# Designing an antibody against a bacterial DUF4258 domain-containing protein

Target sequence: MARYKFTEYFEKEVLRKRPYIKKEWCIRVLDNPLRSEPQEGNRYRFWGQIEELEGRILRVVTLEDKVTIHNAFPDRGFKP

Starting heavy (H:) and light (L:) chains, each numbered sequentially: VH: QVQLQQPGTDLVKPGASVKLSCKASGYTFTTKFMHWVKQRPGQGLEWIGNIIHPNLPPNQNEKFKNKATLTVDKSSSTAYMHLSSLTSEDSAVYYCAIVYGSDEYWGQGTTLTVSS VL: DIVMTQSQKFMSTSVGDRVSVTCKASQNVGTDSAWYQQKPGQSPKALIYSASTRASGVPDRFTGSGSGTDFTLTISDVQSEDLTEYFCEQNYNITNTFGGGTKLEIK

Predicted starting complex, target first:
Amino acid sequence: MARYKFTEYFEKEVLRKRPYIKKEWCIRVLDNPLRSEPQEGNRYRFWGQIEELEGRILRVVTLEDKVTIHNAFPDRGFKP
Amino acid sequence: QVQLQQPGTDLVKPGASVKLSCKASGYTFTTKFMHWVKQRPGQGLEWIGNIIHPNLPPNQNEKFKNKATLTVDKSSSTAYMHLSSLTSEDSAVYYCAIVYGSDEYWGQGTTLTVSS
Amino acid sequence: DIVMTQSQKFMSTSVGDRVSVTCKASQNVGTDSAWYQQKPGQSPKALIYSASTRASGVPDRFTGSGSGTDFTLTISDVQSEDLTEYFCEQNYNITNTFGGGTKLEIK
Repeated sequence: MARYKFTEYFEKEVLRKRPYIKKEWCIRVLDNPLRSEPQEGNRYRFWGQIEELEGRILRVVTLEDKVTIHNAFPDRGFKP
Repeated sequence: QVQLQQPGTDLVKPGASVKLSCKASGYTFTTKFMHWVKQRPGQGLEWIGNIIHPNLPPNQNEKFKNKATLTVDKSSSTAYMHLSSLTSEDSAVYYCAIVYGSDEYWGQGTTLTVSS
Repeated sequence: DIVMTQSQKFMSTSVGDRVSVTCKASQNVGTDSAWYQQKPGQSPKALIYSASTRASGVPDRFTGSGSGTDFTLTISDVQSEDLTEYFCEQNYNITNTFGGGTKLEIK
């Protein structure tokens, strides 16, 4: 059955631009998000707190299947 | 211990509807996708769809979009699949399953018989 | 839908043999493939995921290989309990699909 996976864009661009991000953090956010919602382009976005980032909020973006991770970045604009 | 409990059998008439259940224990419910799989007698496996959070739409096989509706009830730790307009083609074993870490956990299946 | 084809419905083998079950995808699925074992009257059991990774507790005699469109499950030193049915599966796109199955039988 489907397992969490990462797009080529995530592997090549996101991790290269933000090498401090760990794939396991993205999975933790998807498993138990503080908030989740659809966004443009048939994608979904998820927010979670990452203790290893001094408690900062990570935004994780998936494709339509909600298991294929496309993007991740710290989101200073997250409103609880 | 991760466990998925399903009723063993259900017998229904053509044209009716049925709601199959899968009760989860041993992990925090709604943190893993609940998958549903159909197997007709002597035949292979068909993936129906999956669901994780009650506030997100499920992922569904297009073949089943007008047949099956997937829901979850966090308070009872139970996933449901509603099957409508039953025909003999719906007679099958229906499994629920999750991926937890590197492992898969499957219910024992519910044998649904649609008898004319 | 992505079709997964297991061209052999039945394969004959003997205890101690090496046997390979094959599966072809109708399009490139990368390594997003799995193998399942199912004994009569039981739920499927995941053996291999991500094309080549063994699930927990799966004996070393089970090896998954392949990528793209061609996938193989190899069983070395076949045991009597291995004489059952095997399914491949893809989880590349939103709709997962299974192969038709291959039953291993005693020669």

Nothing here was measured: all structures and binding outcomes are computed predictions.

## H:E104F and L:Y92K

Problem: What do phenylalanine in CDR-H3 and lysine in CDR-L3 do together?

Solution: They bring a large predicted loss. H:Glu104 forms a salt bridge with target Arg3 and hydrogen-bonds to the target's Met1 backbone, whereas phenylalanine makes no lasting contact. L:Lys92 keeps tyrosine's backbone bond to target Lys5, making the heavy-chain mutation the likelier culprit.

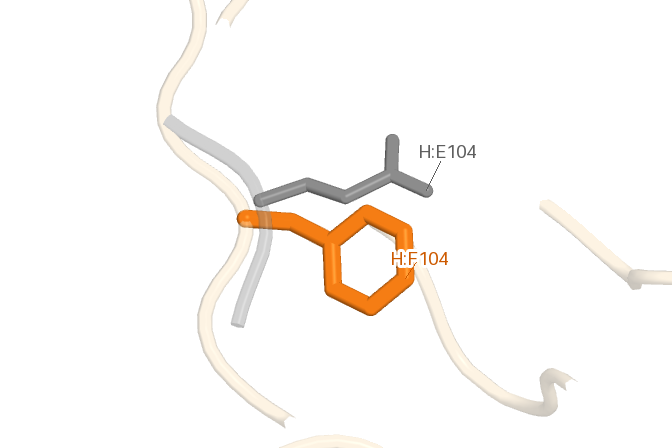
H:E104F with no target residue near enough to draw; close-ups show old side chains gray, new ones orange and target residues blue. Throughout, dashed lines are the polar contacts of just the one model drawn; some don't hold up in repeat predictions, and the text doesn't count them.

## H:N59W

Problem: How does tryptophan fare in CDR-H2?

Solution: The mutant is predicted to bind far worse. H:Asn59 rests against target Asp65 and hydrogen-bonds to its backbone and to target Lys66. Tryptophan may be too bulky, though the mutant has no reliable pose to confirm this.

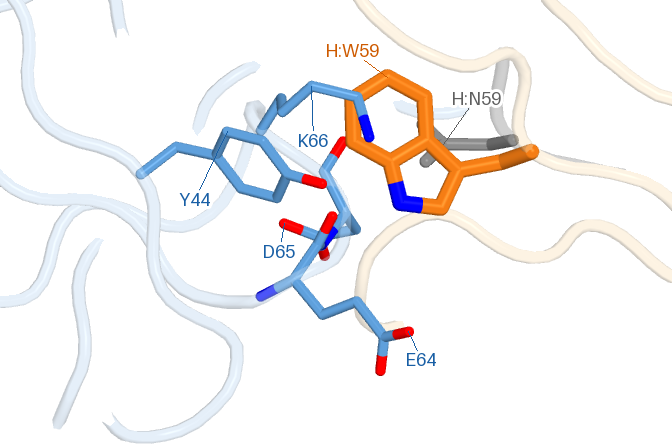
H:N59W overlaid on the incumbent's pose, near target Tyr44, Glu64, Asp65 and Lys66.

## H:N59H

Problem: What about histidine at the same position?

Solution: Predicted affinity decreases sharply, and the binder's placement becomes uncertain. Histidine can form hydrogen bonds, but its ring probably cannot reproduce the geometry of asparagine's amide.

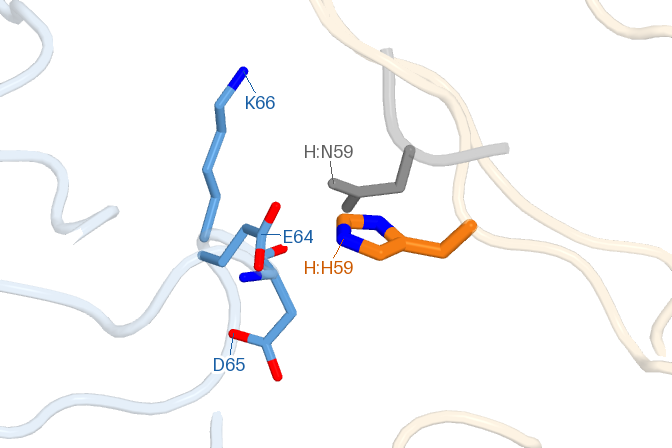
H:N59H near target Glu64, Asp65 and Lys66.

## H:E104S

Problem: What happens with serine in place of the CDR-H3 glutamate?

Solution: This is a much poorer predicted binder, with no dependable pose. Short, neutral serine cannot form a salt bridge with target Arg3, which suggests that glutamate's charge and reach matter.

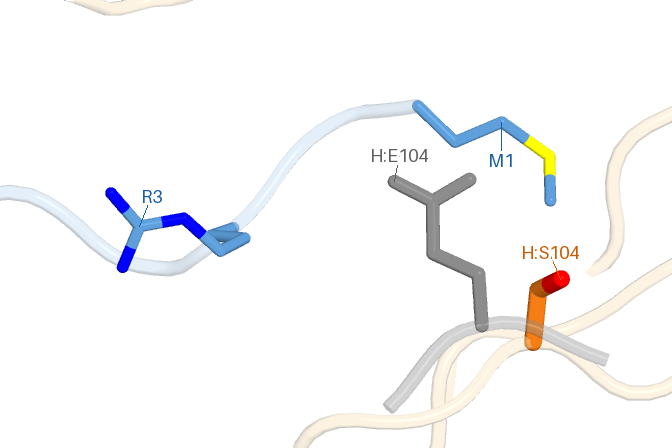
H:E104S near target Met1 and Arg3.

## H:S102Y

Problem: How does a tyrosine elsewhere in CDR-H3 compare?

Solution: It gives a predicted loss. Serine only grazes target Arg3, while tyrosine bonds to it through the backbone and reaches target Ile27. However, H:Gly101 loses its bond to Arg3 and L:Asn96 its bond to target Ala2, possibly outweighing the additions.

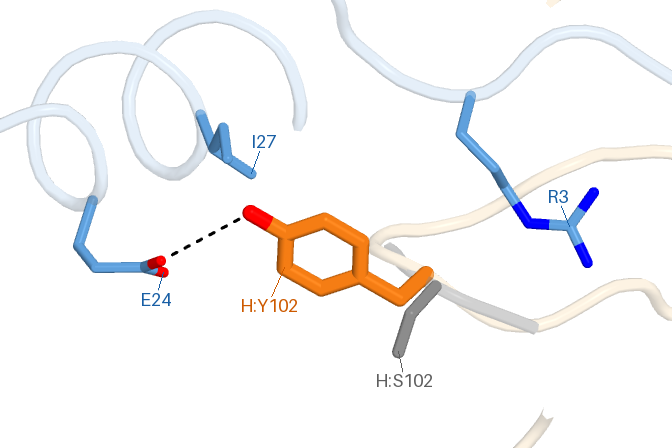
H:S102Y near target Arg3, Glu24 and Ile27, with the old binder overlaid on the new pose.

## L:D32R

Problem: What does reversing a charge in CDR-L1 do?

Solution: The mutant is predicted to bind far more weakly. L:Asp32 forms a salt bridge with target Lys5, which arginine would probably repel, although no trustworthy pose emerges.

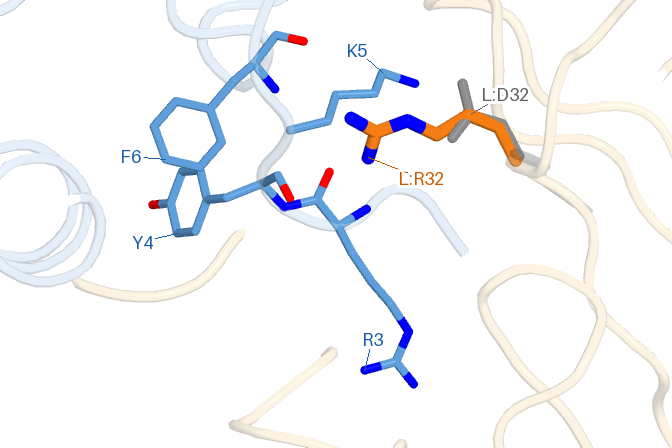
L:D32R overlaid on the incumbent's pose, near target Arg3, Tyr4, Lys5 and Phe6.

## H:N59E

Problem: How does glutamate compare with the CDR-H2 asparagine?

Solution: The predicted loss is large and the pose unresolved. Glutamate might attract target Lys66, but it is longer, cannot donate a hydrogen bond and would sit near the target's acidic Glu64 and Asp65.

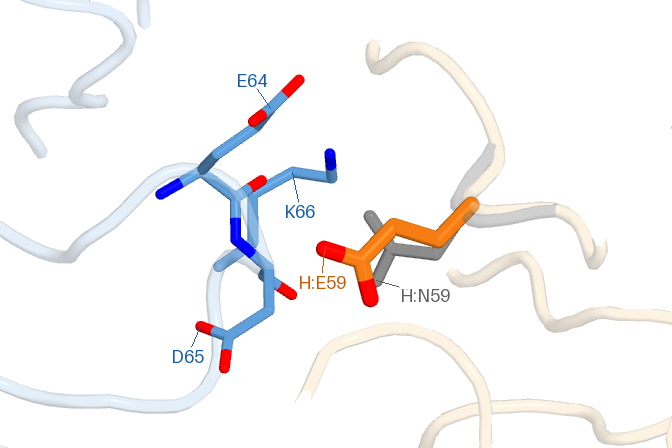
H:N59E overlaid on the incumbent's pose, near target Glu64, Asp65 and Lys66.

## H:I52V

Problem: What follows from trimming a carbon off a CDR-H2 side chain?

Solution: Predicted affinity increases, and the mutant becomes the incumbent. Isoleucine only brushes target Tyr4 and Leu30, whereas valine nestles against target Val67. H:Phe33 gains contact with target Arg3 and H:His35 with target Ala2. Some other contacts lapse, but the smaller residue may let the loops settle better.

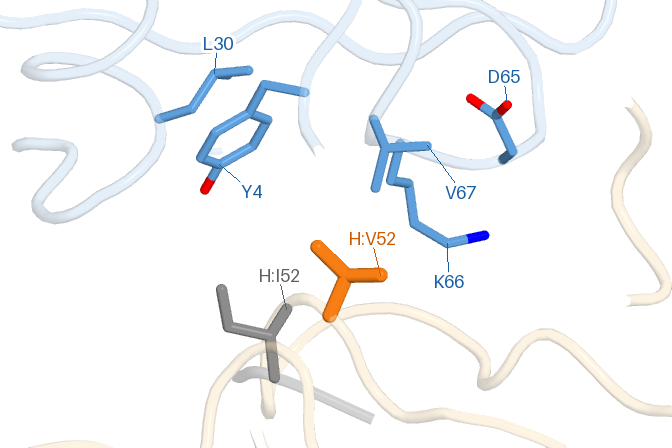
H:I52V near target Tyr4, Leu30, Asp65, Lys66 and Val67.

## H:K32T and L:D32E

Problem: What comes of changing both CDR-H1 and CDR-L1?

Solution: The pair is predicted to bind worse than the incumbent. H:Thr32 touches target Tyr4, giving up lysine's hydrogen bond to the target's Asp31 backbone. L:Glu32 still touches target Lys5 but loses the salt bridge, and H:Asn59 lets go of target Asp65. Either mutation could be responsible.

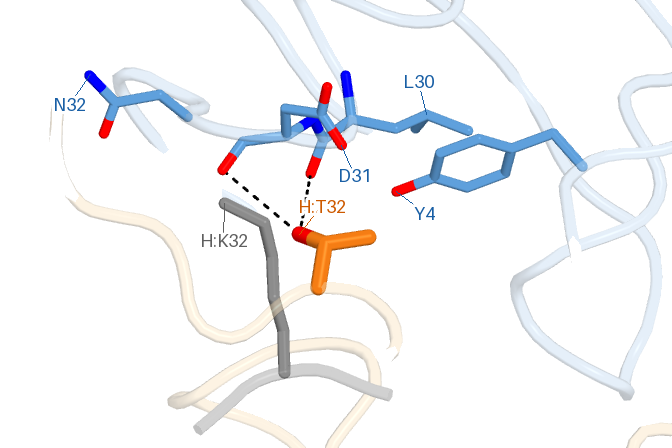
H:K32T near target Tyr4, Leu30, Asp31 and Asn32.

## H:H35I and H:V99W

Problem: How do isoleucine in CDR-H1 and tryptophan in CDR-H3 fare?

Solution: Predicted affinity decreases. Histidine touches target Met1 and Ala2, but isoleucine retains only Met1, and L:Asn91 also stops packing against Ala2. Tryptophan, like valine, lies against target Arg3. A looser fit around Ala2 is one possible cause.

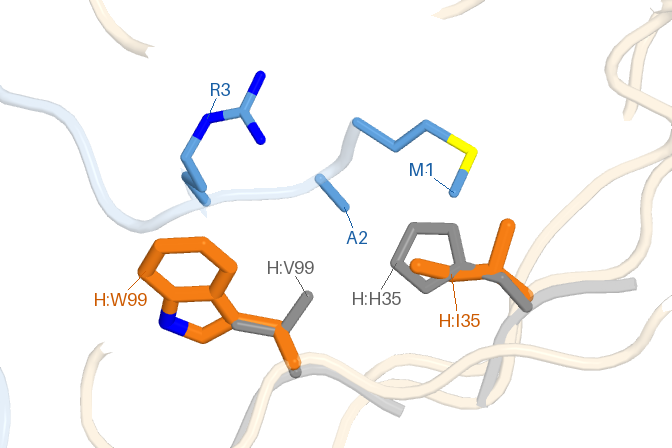
H:H35I and H:V99W near target Met1, Ala2 and Arg3.

## L:N96Q

Problem: What does lengthening an amide side chain in CDR-L3 do?

Solution: The mutant is predicted to bind more tightly and takes over as incumbent. Glutamine keeps asparagine's hydrogen bond to the target's Ala2 backbone and adds packing against target Met1 and Ala2. Its extra methylene plausibly fills space without sacrificing the polar contact.

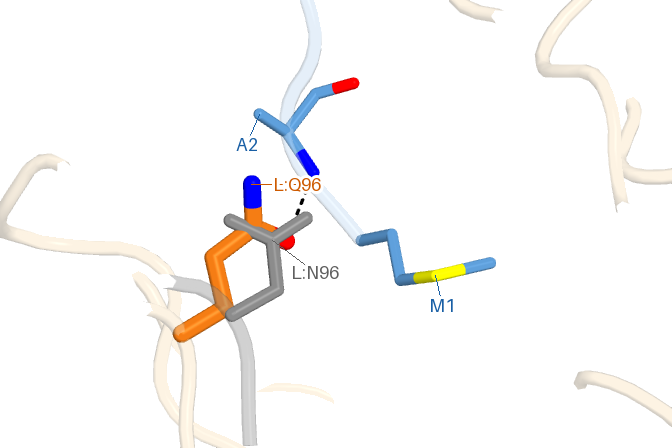
L:N96Q near target Met1 and Ala2.

## L:E89P and L:I94L

Problem: What is the effect of proline and leucine in CDR-L3?

Solution: The result is a poorer predicted binder. Proline gives up glutamate's contact with target Met1 and may strain the backbone. Leucine meets target Glu64 and Asp65 just as isoleucine does, so suspicion falls on proline, though neither is tested alone.

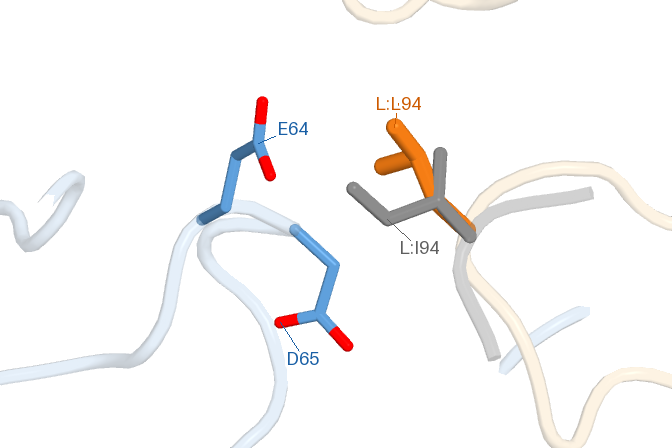
L:I94L near target Glu64 and Asp65.

## H:N59I

Problem: How does a branched hydrophobic residue fare at this CDR-H2 position?

Solution: Predicted affinity falls steeply. Isoleucine still touches target Asp65, but the hydrogen bonds to Asp65 and Lys66 vanish. Together with the other replacements, this suggests that the site needs asparagine's particular size and bonding pattern.

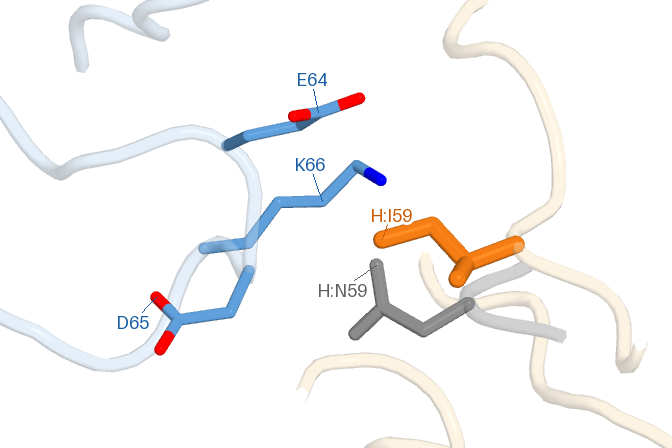
H:N59I near target Glu64, Asp65 and Lys66.

## H:F33N and H:Y100R

Problem: What happens when aromatics in CDR-H1 and CDR-H3 become polar?

Solution: The pair yields a predicted gain and is the new incumbent. H:Asn33 trades phenylalanine's packing against target Ala2, Arg3, Tyr4 and Val67 for a hydrogen bond to the Ala2 backbone, which H:His35 now bonds to as well. H:Arg100 forms a salt bridge with target Asp31, where tyrosine had no stable contact. Either mutation, or both, may be helping.

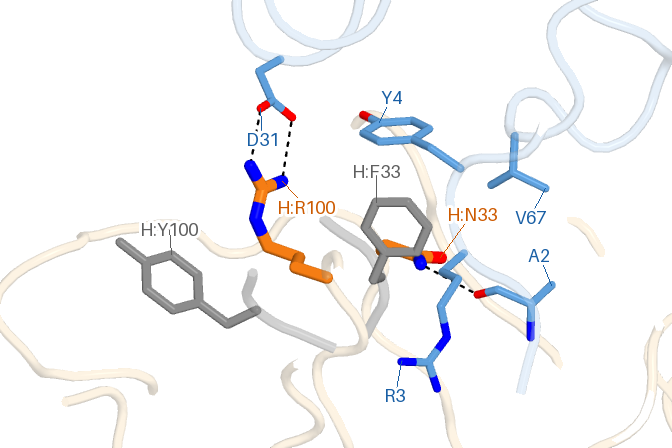
H:F33N and H:Y100R near target Ala2, Arg3, Tyr4, Asp31 and Val67.

## L:D32N and L:Q96N

Problem: How do asparagines in CDR-L1 and CDR-L3 compare with the incumbent?

Solution: Predicted binding is about level, so the incumbent stays. L:Asn32 replaces the salt bridge to target Lys5 with a hydrogen bond. L:Asn96 keeps its bond to target Ala2 but sheds glutamine's packing. The contacts do not explain why undoing the earlier gain costs so little.

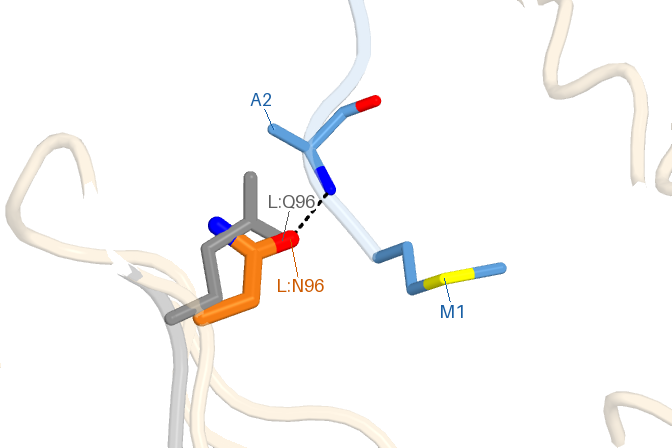
L:Q96N near target Met1 and Ala2.

## H:H35W and H:V99I

Problem: What do larger side chains in CDR-H1 and CDR-H3 do?

Solution: The mutant is predicted to bind more weakly. Tryptophan still touches target Met1 and Ala2 but lacks histidine's hydrogen bond. H:Asn33 also loses its bond to Ala2, while H:Val37 and H:Trp47 part from Met1. Isoleucine preserves valine's contacts with target Met1 and Arg3, so crowding by tryptophan is a plausible, unproven cause.

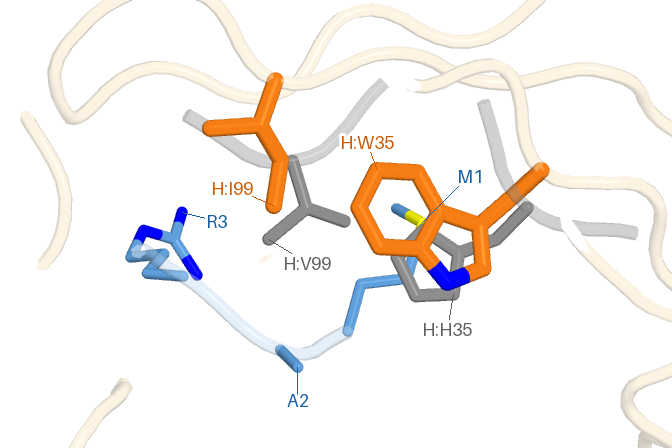
H:H35W and H:V99I near target Met1, Ala2 and Arg3.

## L:D32N

Problem: What does the CDR-L1 asparagine do alone?

Solution: Predicted affinity is essentially unchanged, and the incumbent remains. A hydrogen bond to target Lys5 again replaces the salt bridge, suggesting that a short, neutral partner suffices.

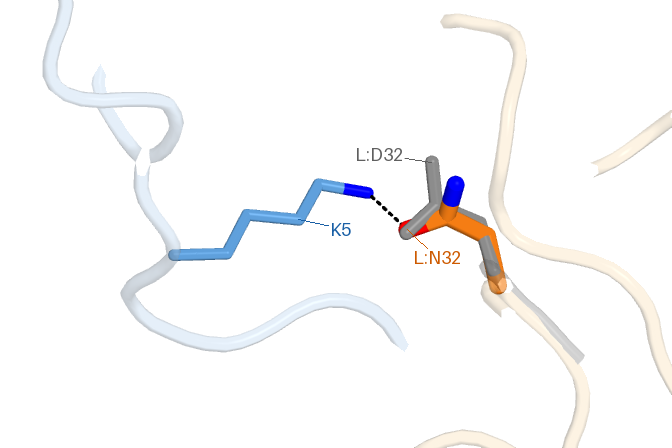
L:D32N near target Lys5.

## The final design

The best design carries H:I52V, L:N96Q, H:F33N and H:Y100R. It is predicted to bind far better than the start, with a confidently modelled interface.

Final sequences: VH: QVQLQQPGTDLVKPGASVKLSCKASGYTFTTKNMHWVKQRPGQGLEWIGNIVHPNLPPNQNEKFKNKATLTVDKSSSTAYMHLSSLTSEDSAVYYCAIVRGSDEYWGQGTTLTVSS VL: DIVMTQSQKFMSTSVGDRVSVTCKASQNVGTDSAWYQQKPGQSPKALIYSASTRASGVPDRFTGSGSGTDFTLTISDVQSEDLTEYFCEQNYNITQTFGGGTKLEIK

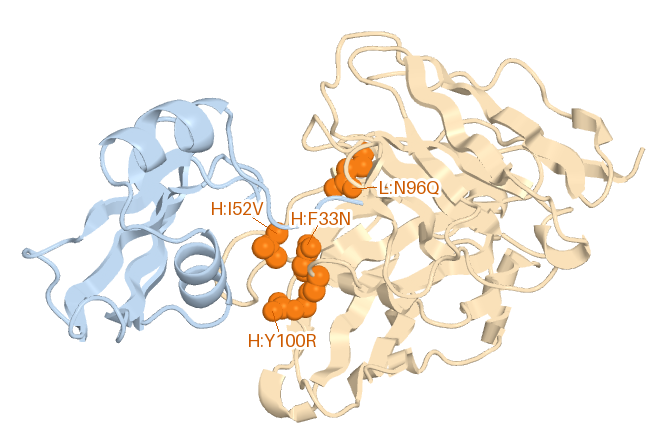
The final complex, with the target pale blue, the binder pale orange and side chains that differ from the start as orange spheres.

## What this target wants

The predictions favor enclosing the start of the target chain between the antibody's domains. Framework residues H:Val37, H:Trp47, H:Trp106 and L:Phe98 surround target Met1, while H:Asn33, H:His35 and L:Gln96 hydrogen-bond to the target's Ala2 backbone. Nearby charges suit glutamate at H:104 for target Arg3, aspartate or asparagine at L:32 for target Lys5 and, tentatively, arginine at H:100 for target Asp31.

Along the target's Asp65–Val67 loop, the predictions favor asparagine at H:59 and a compact valine at H:52, with H:Leu56 lying against target Tyr44 and Phe46.

They argue most strongly against replacing H:Asn59 or H:Glu104, or placing a positive charge at L:32. Tyrosine at H:102 is also disfavored, as are, on weaker evidence from paired mutations, tryptophan at H:35 or H:99 and proline at L:89.